# Substitutions in a minibinder against Streptomyces immunity protein 50

The target is immunity protein 50 of a Streptomyces polymorphic toxin system.

Target sequence: MELINLSDEEQGVVVRILRGGKFGEQPEYDFLEAEIIVSSHFAQGRLDLSISGYDLEVWRALLVSLSSGRSVTWLESGRSPRLIVNPEGDSGCAEISVYDAPVSQIEVTVPVSIDANWISRHRSKLDAIEREFPLI

Starting minibinder: GNIKVVNFQGYALEVEEEENEYIFRFYDSEDPETDEEEKVGILTLYKEDGKLKSEFEKEKKLDSDDYANLEELIKTIKQIMAKRHAAAQ

Computed backbone of the complex, before any changes:
């Protein structure tokens, strides 16, 4: 189930939720297990990541910043891969960077075409994820 | 209590749930039950006077970058568990 899909016909970055995770035996999830995938004609990469309810709250707030044309960084802590989304003004493009720190320290930057509805689509994806995987 | 192994933010965690506490043992490997030398710390969360308290003990000498990463992980786990504790009230 996709949380983020910043892709065009050539290349992109996808964050997919795989399952809910629990620290204990309670019925509610404590976090989400996910993967981030970078795809292009030239290179492909995949990293595991864990997403907390706080991380989703931050992502929702960052979608507001993105709607104002500001560059954002998501998942800045720990051994998490970082996602950087940089809208290129009103050009209909964005640069998407995935930084694998501290493990490989490789950063991949992928330019993608975006349309006028990409923010609203990502709000809808976030709402659907929160319905499918209710976090405590 | 129950003992569970999970992977979270690049660490293997052994999570032991007791009536009044949670114990998180952090390992730099995927099999913490068989490699005690990979243990990097212990976070204990416990109830005291209706509030959730925490203690962290660093088990392995870490460089400053590794320690900073571990501190961020601990902060995230504390946030998750504080939310669980509040919901149980």

Every structure and binding effect described here is computed, not measured.

## Round 1: Y11N, D28H, R84A, A87V

What do substitutions across the binder's second strand, a loop and its helix do?

Prediction: Binding is greatly reduced, with no reliable placement on the target. Binder Tyr11 and Asp28 originally meet target Arg79, while Arg84 forms a salt bridge with target Asp30; Ala87 has no lasting contact. Losing the charge pairs may matter, but no substitution is isolated.

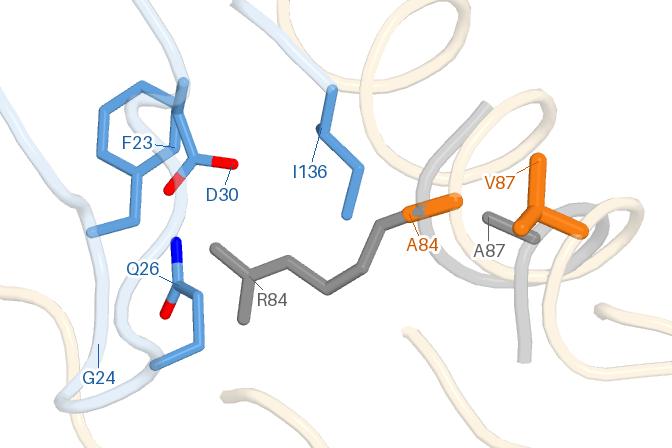
R84A and A87V on the earlier pose near target Gln26 and Asp30, with old side chains gray, new ones orange and target residues blue. Here and below, any dashes link polar atoms that lie close in one sampled model; the text goes by what most predictions agree on, which may be fewer bonds.

## Round 2: S64P

How does proline fare at position 64 of the binder's helix?

Prediction: Binding is essentially unchanged, so the starting design remains the current lead. Neither residue steadily touches the target. Proline often disrupts helices, but this early position may accommodate it.

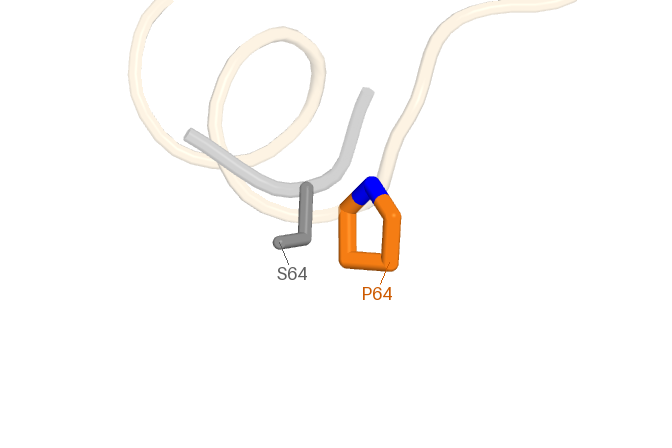
S64P, with no target residue close enough to draw.

## Round 3: K83R

Does exchanging one positive side chain for another in the helix matter?

Prediction: The substitution is tolerated, but is not kept. Binder Arg83 preserves lysine's salt bridge with target Glu57, which may explain the tolerance. It adds a hydrogen bond to the backbone of target Ile136, while contacts elsewhere come and go.

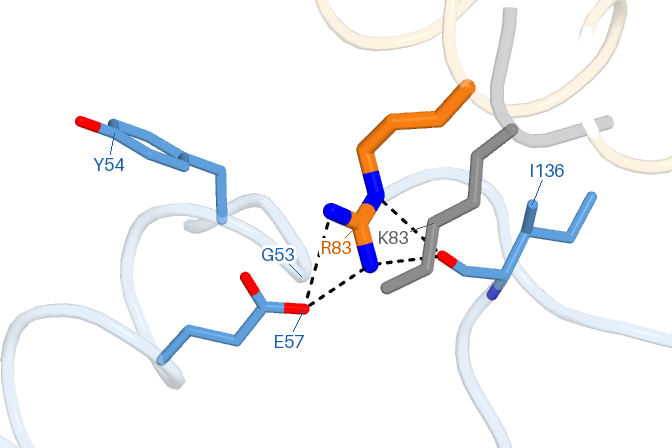
K83R beside target Tyr54, Glu57 and Ile136.

## Round 4: G10D

What happens when aspartate replaces a glycine in the binder's first loop?

Prediction: The modelled interface improves, and this becomes the current lead. Asp10 loses glycine's backbone hydrogen bond to target Arg79 and finds no steady partner. However, neighbouring binder Gln9 gains hydrogen bonds to the backbone of target Ser50 and Ser80. The benefit may be indirect, with a less flexible loop positioning that neighbour.

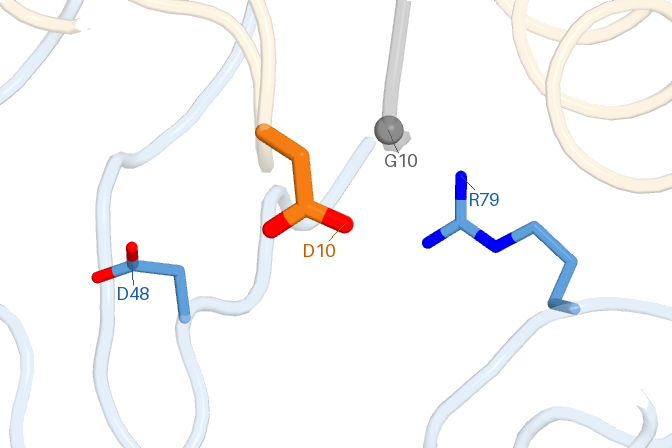
G10D near target Asp48 and Arg79.

## Round 5: L73M, M81Q, K83E, R84N

How does the helix respond to four substitutions at once?

Prediction: They strongly destabilize the complex, leaving its arrangement uncertain. Binder Lys83 and Arg84 lose the positive charges that pair with target Glu57 and Asp30, and Met81, against target Phe23, turns polar. Binder Leu73 only grazes the target beforehand. Several losses could contribute.

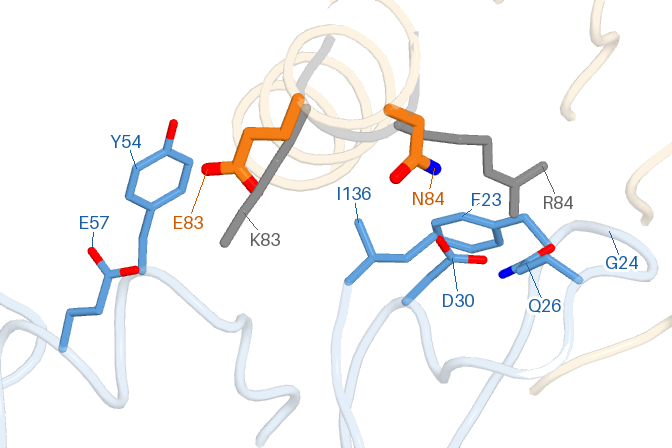
R84N and K83E on the earlier pose near target Asp30 and Glu57.

## Round 6: Q79L

What does leucine do in place of the helix's Gln79?

Prediction: Binding stays about level, and glutamine is retained. Both side chains rest against target Tyr54, suggesting that this contact does not require a polar tip.

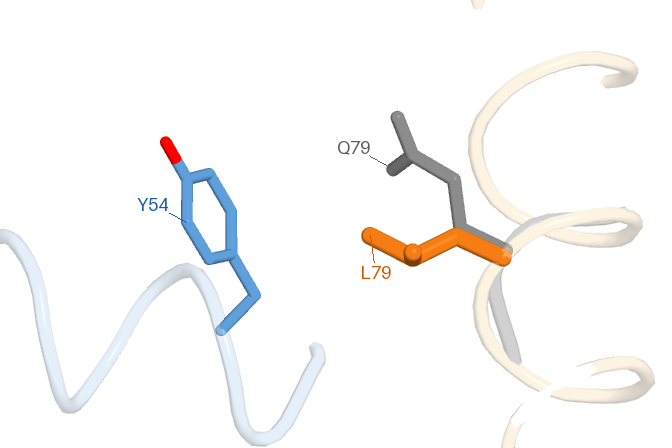
Q79L beside target Tyr54.

## Round 7: V6S, E17D, M81P, K83R

What follows from pairing two strand substitutions with two in the helix?

Prediction: The variant binds far more weakly and cannot be placed reliably. In the current lead, binder Val6 and Met81 both cover target Phe23, while Glu17 is peripheral. Serine removes hydrophobic surface, and proline may distort the helix. K83R, tolerated alone earlier, is a less likely cause.

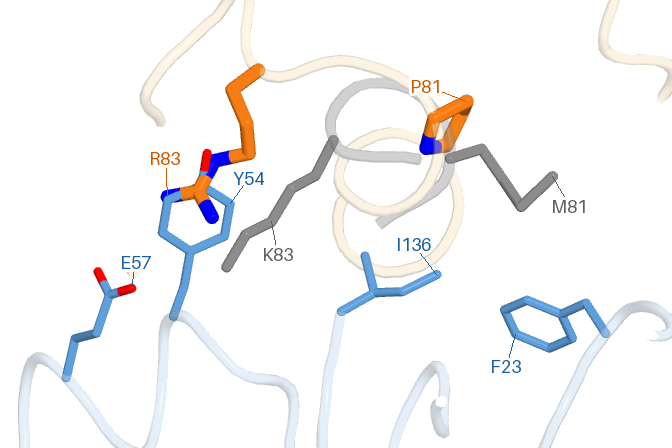
K83R and M81P on the earlier pose near target Phe23 and Glu57.

## Round 8: V6I, N7V, Y22R, E30A

How do these strand and loop substitutions fare?

Prediction: The modelled interface deteriorates. Binder Ile6 retains valine's contacts with target Phe23 and Phe31, Val7 and Arg22 only brush the target, and Ala30 has no steady partner. Elsewhere, binder Lys4 and Gln9 lose hydrogen bonds to the target backbone, which may account for the decline.

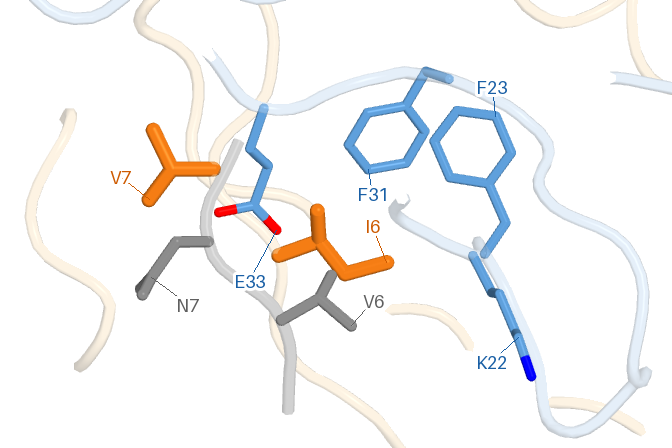
V6I and N7V near target Phe23, Phe31 and Glu33.

## Round 9: N7H, F8H, I80F, R84E

What if the first strand gains two histidines, and the helix a phenylalanine and a glutamate?

Prediction: The combination is severely damaging, with no dependable binding geometry. Binder Phe8 and Ile80 previously lie against target Phe23, while Asn7 hardly participates. Histidine is more polar, Phe80 may crowd the site, and Glu84 could repel target Asp30. Their effects cannot be separated here.

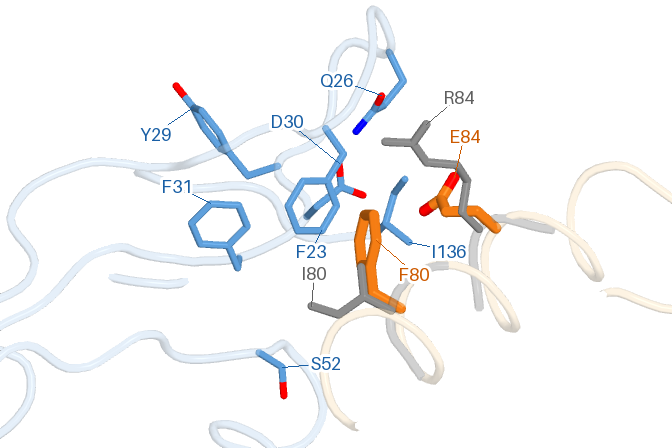
R84E and I80F on the earlier pose near target Phe23 and Asp30.

## Round 10: E30L

Does replacing a loop glutamate with leucine make a difference?

Prediction: Binding is effectively unchanged, and the substitution is dropped. Binder position 30 has no persistent target contact with either residue, so its charge probably matters little to the interface.

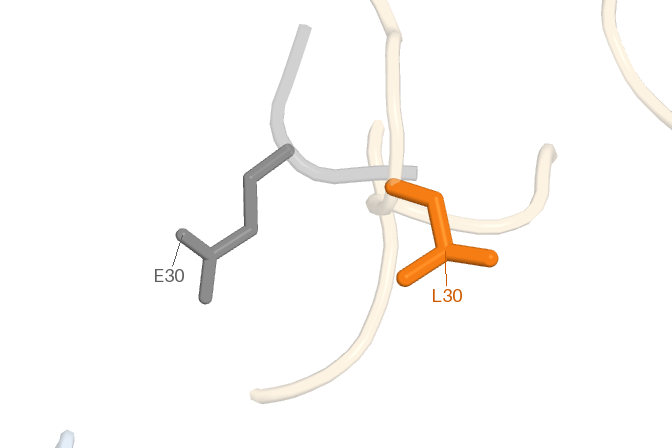
E30L, with the old binder overlaid on the new pose and no target residue nearby.

## Round 11: V6L, N7V, E30D, N69M

What comes of changing the first strand, a loop and the helix together?

Prediction: Binding is reduced. Binder Leu6 keeps target Phe23 but loses Phe31, and binder Gln9 again loses hydrogen bonds. Met69 reaches target Pro102, apparently without compensating, while binder Val7 and Asp30 make no steady contact. Side-chain shape at position 6 may matter, though it never changes alone.

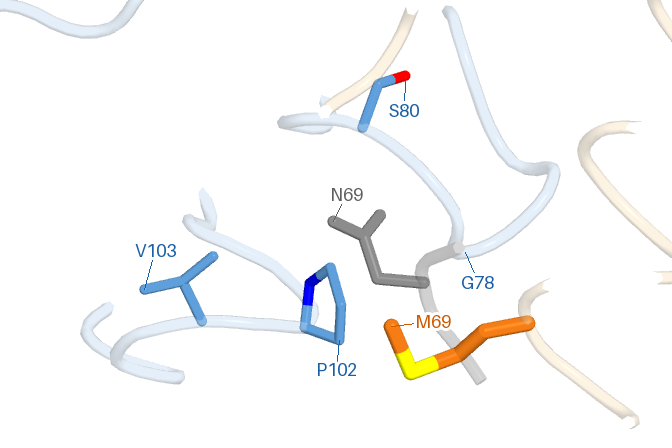
N69M near target Gly78, Ser80 and Pro102.

## Round 12: F8S

What happens when serine alone replaces the first strand's Phe8?

Prediction: The complex is greatly destabilized, and no trustworthy arrangement emerges. The binder's ring originally sits against target Phe23, Phe31 and Ser50. Small, polar serine probably cannot cover this largely aromatic surface.

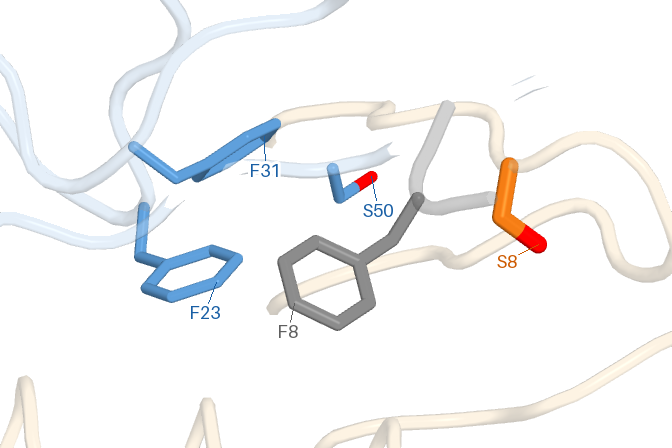
F8S on the earlier pose beside target Phe23, Phe31 and Ser50.

## Round 13: Q9K

How does a positive charge fare at loop position 9?

Prediction: The variant binds more tightly and becomes the current lead, carrying G10D along. Binder Lys9 preserves glutamine's hydrogen bonding with target Ser50, drops the bond to Ser80 and adds a salt bridge with target Asp55. That charge pairing plausibly drives the gain, perhaps helped by binder Asp10 and Tyr11 settling against target Arg79.

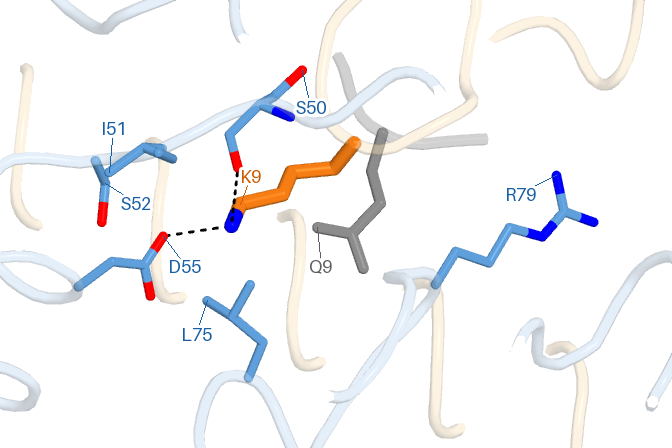
Q9K near target Ser50 and Asp55, with the old binder overlaid on the new pose.

## Round 14: M81Q

What does glutamine at helix position 81 do by itself?

Prediction: Binding is sharply reduced, leaving the binder's placement unresolved. Binder Met81 only skims target Phe23 in the current lead, so contacts alone do not explain so large an effect. Methionine may support the hydrophobic packing behind the interface. This substitution could also have contributed in round 5.

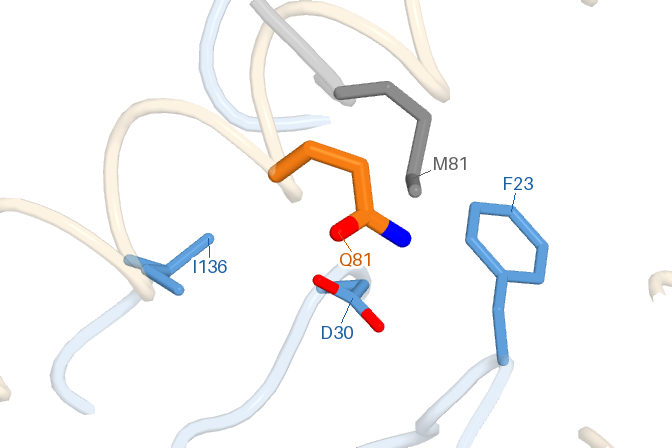
M81Q on the earlier pose near target Phe23, Asp30 and Ile136.

## Round 15: N7K, N69D, E72F, K75W

What about a strand lysine, plus an aspartate and two aromatic residues in the helix?

Prediction: The set is advantageous, and all four join the current lead. Binder Phe72 keeps glutamate's contacts with target Ser77 and Gly78 and adds target Tyr54. Trp75 also meets that tyrosine, where lysine had no steady contact. Binder Asp69 retains its predecessor's contacts, and Lys7 stays peripheral. Aromatic packing is a plausible explanation, although no substitution is isolated.

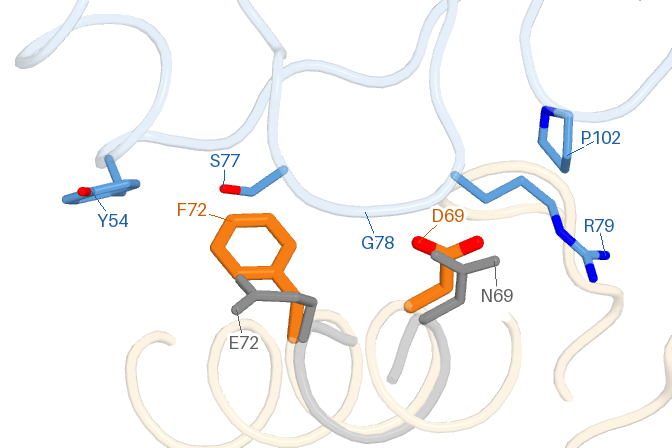
E72F and N69D near target Tyr54, Ser77, Gly78 and Arg79.

## Round 16: I80N

What happens when asparagine replaces the helix's Ile80?

Prediction: The modelled interface deteriorates badly, so isoleucine stays. Binder Asn80 forms hydrogen bonds with target Asp30 but gives up target Phe23. The binder shifts, its Phe8 also leaves Phe23, and its Lys9 loses a backbone hydrogen bond to target Ser50. New polar bonds apparently cannot replace the hydrophobic fit.

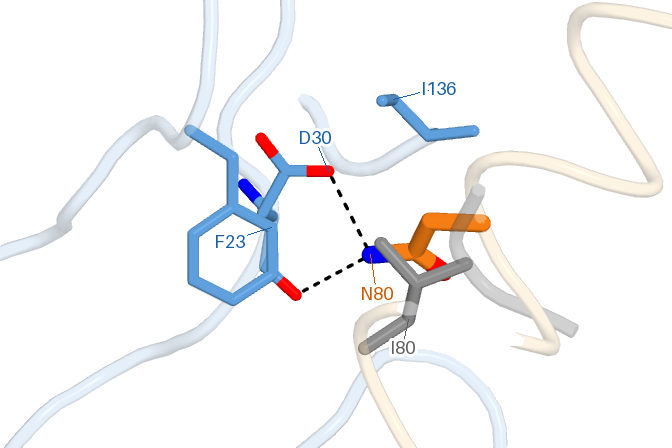
I80N near target Phe23, Asp30 and Ile136.

## The final design: N7K, Q9K, G10D, N69D, E72F, K75W

The best design combines rounds 4, 13 and 15. It is predicted to bind far more tightly than the start, with a confidently modelled interface.

Final sequence: GNIKVVKFKDYALEVEEEENEYIFRFYDSEDPETDEEEKVGILTLYKEDGKLKSEFEKEKKLDSDDYADLEFLIWTIKQIMAKRHAAAQ

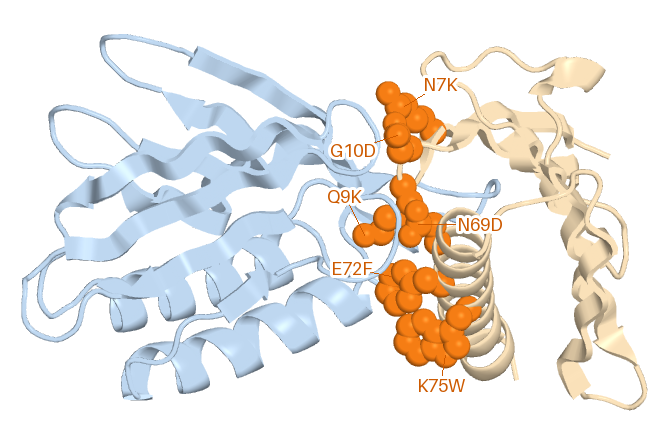
The final complex, with the target pale blue, the binder pale orange and substituted side chains as orange spheres.

## What this target wants

The predictions favor hydrophobic cover for target Phe23 and Phe31. Binder Val6 and Phe8 touch both rings, while Leu13, Val15, Phe24 and Ile80 gather around Phe23. The clearest evidence supports keeping Phe8, Ile80 and nearby Met81, since a single polar replacement at each is predicted to be very damaging.

Around that patch, the models favor positive side chains facing target acids: Lys9 with Asp55, lysine or arginine at 83 with Glu57, and Arg84 with Asp30. They also favor aspartate over glycine at binder position 10, and the set that places Phe72 and Trp75 against target Tyr54. Support for positions 72, 75 and 84 comes only from combined substitutions.

The predictions argue against making the hydrophobic patch polar, even for extra hydrogen bonds, and more tentatively against removing or reversing the positive charges at binder positions 83 and 84.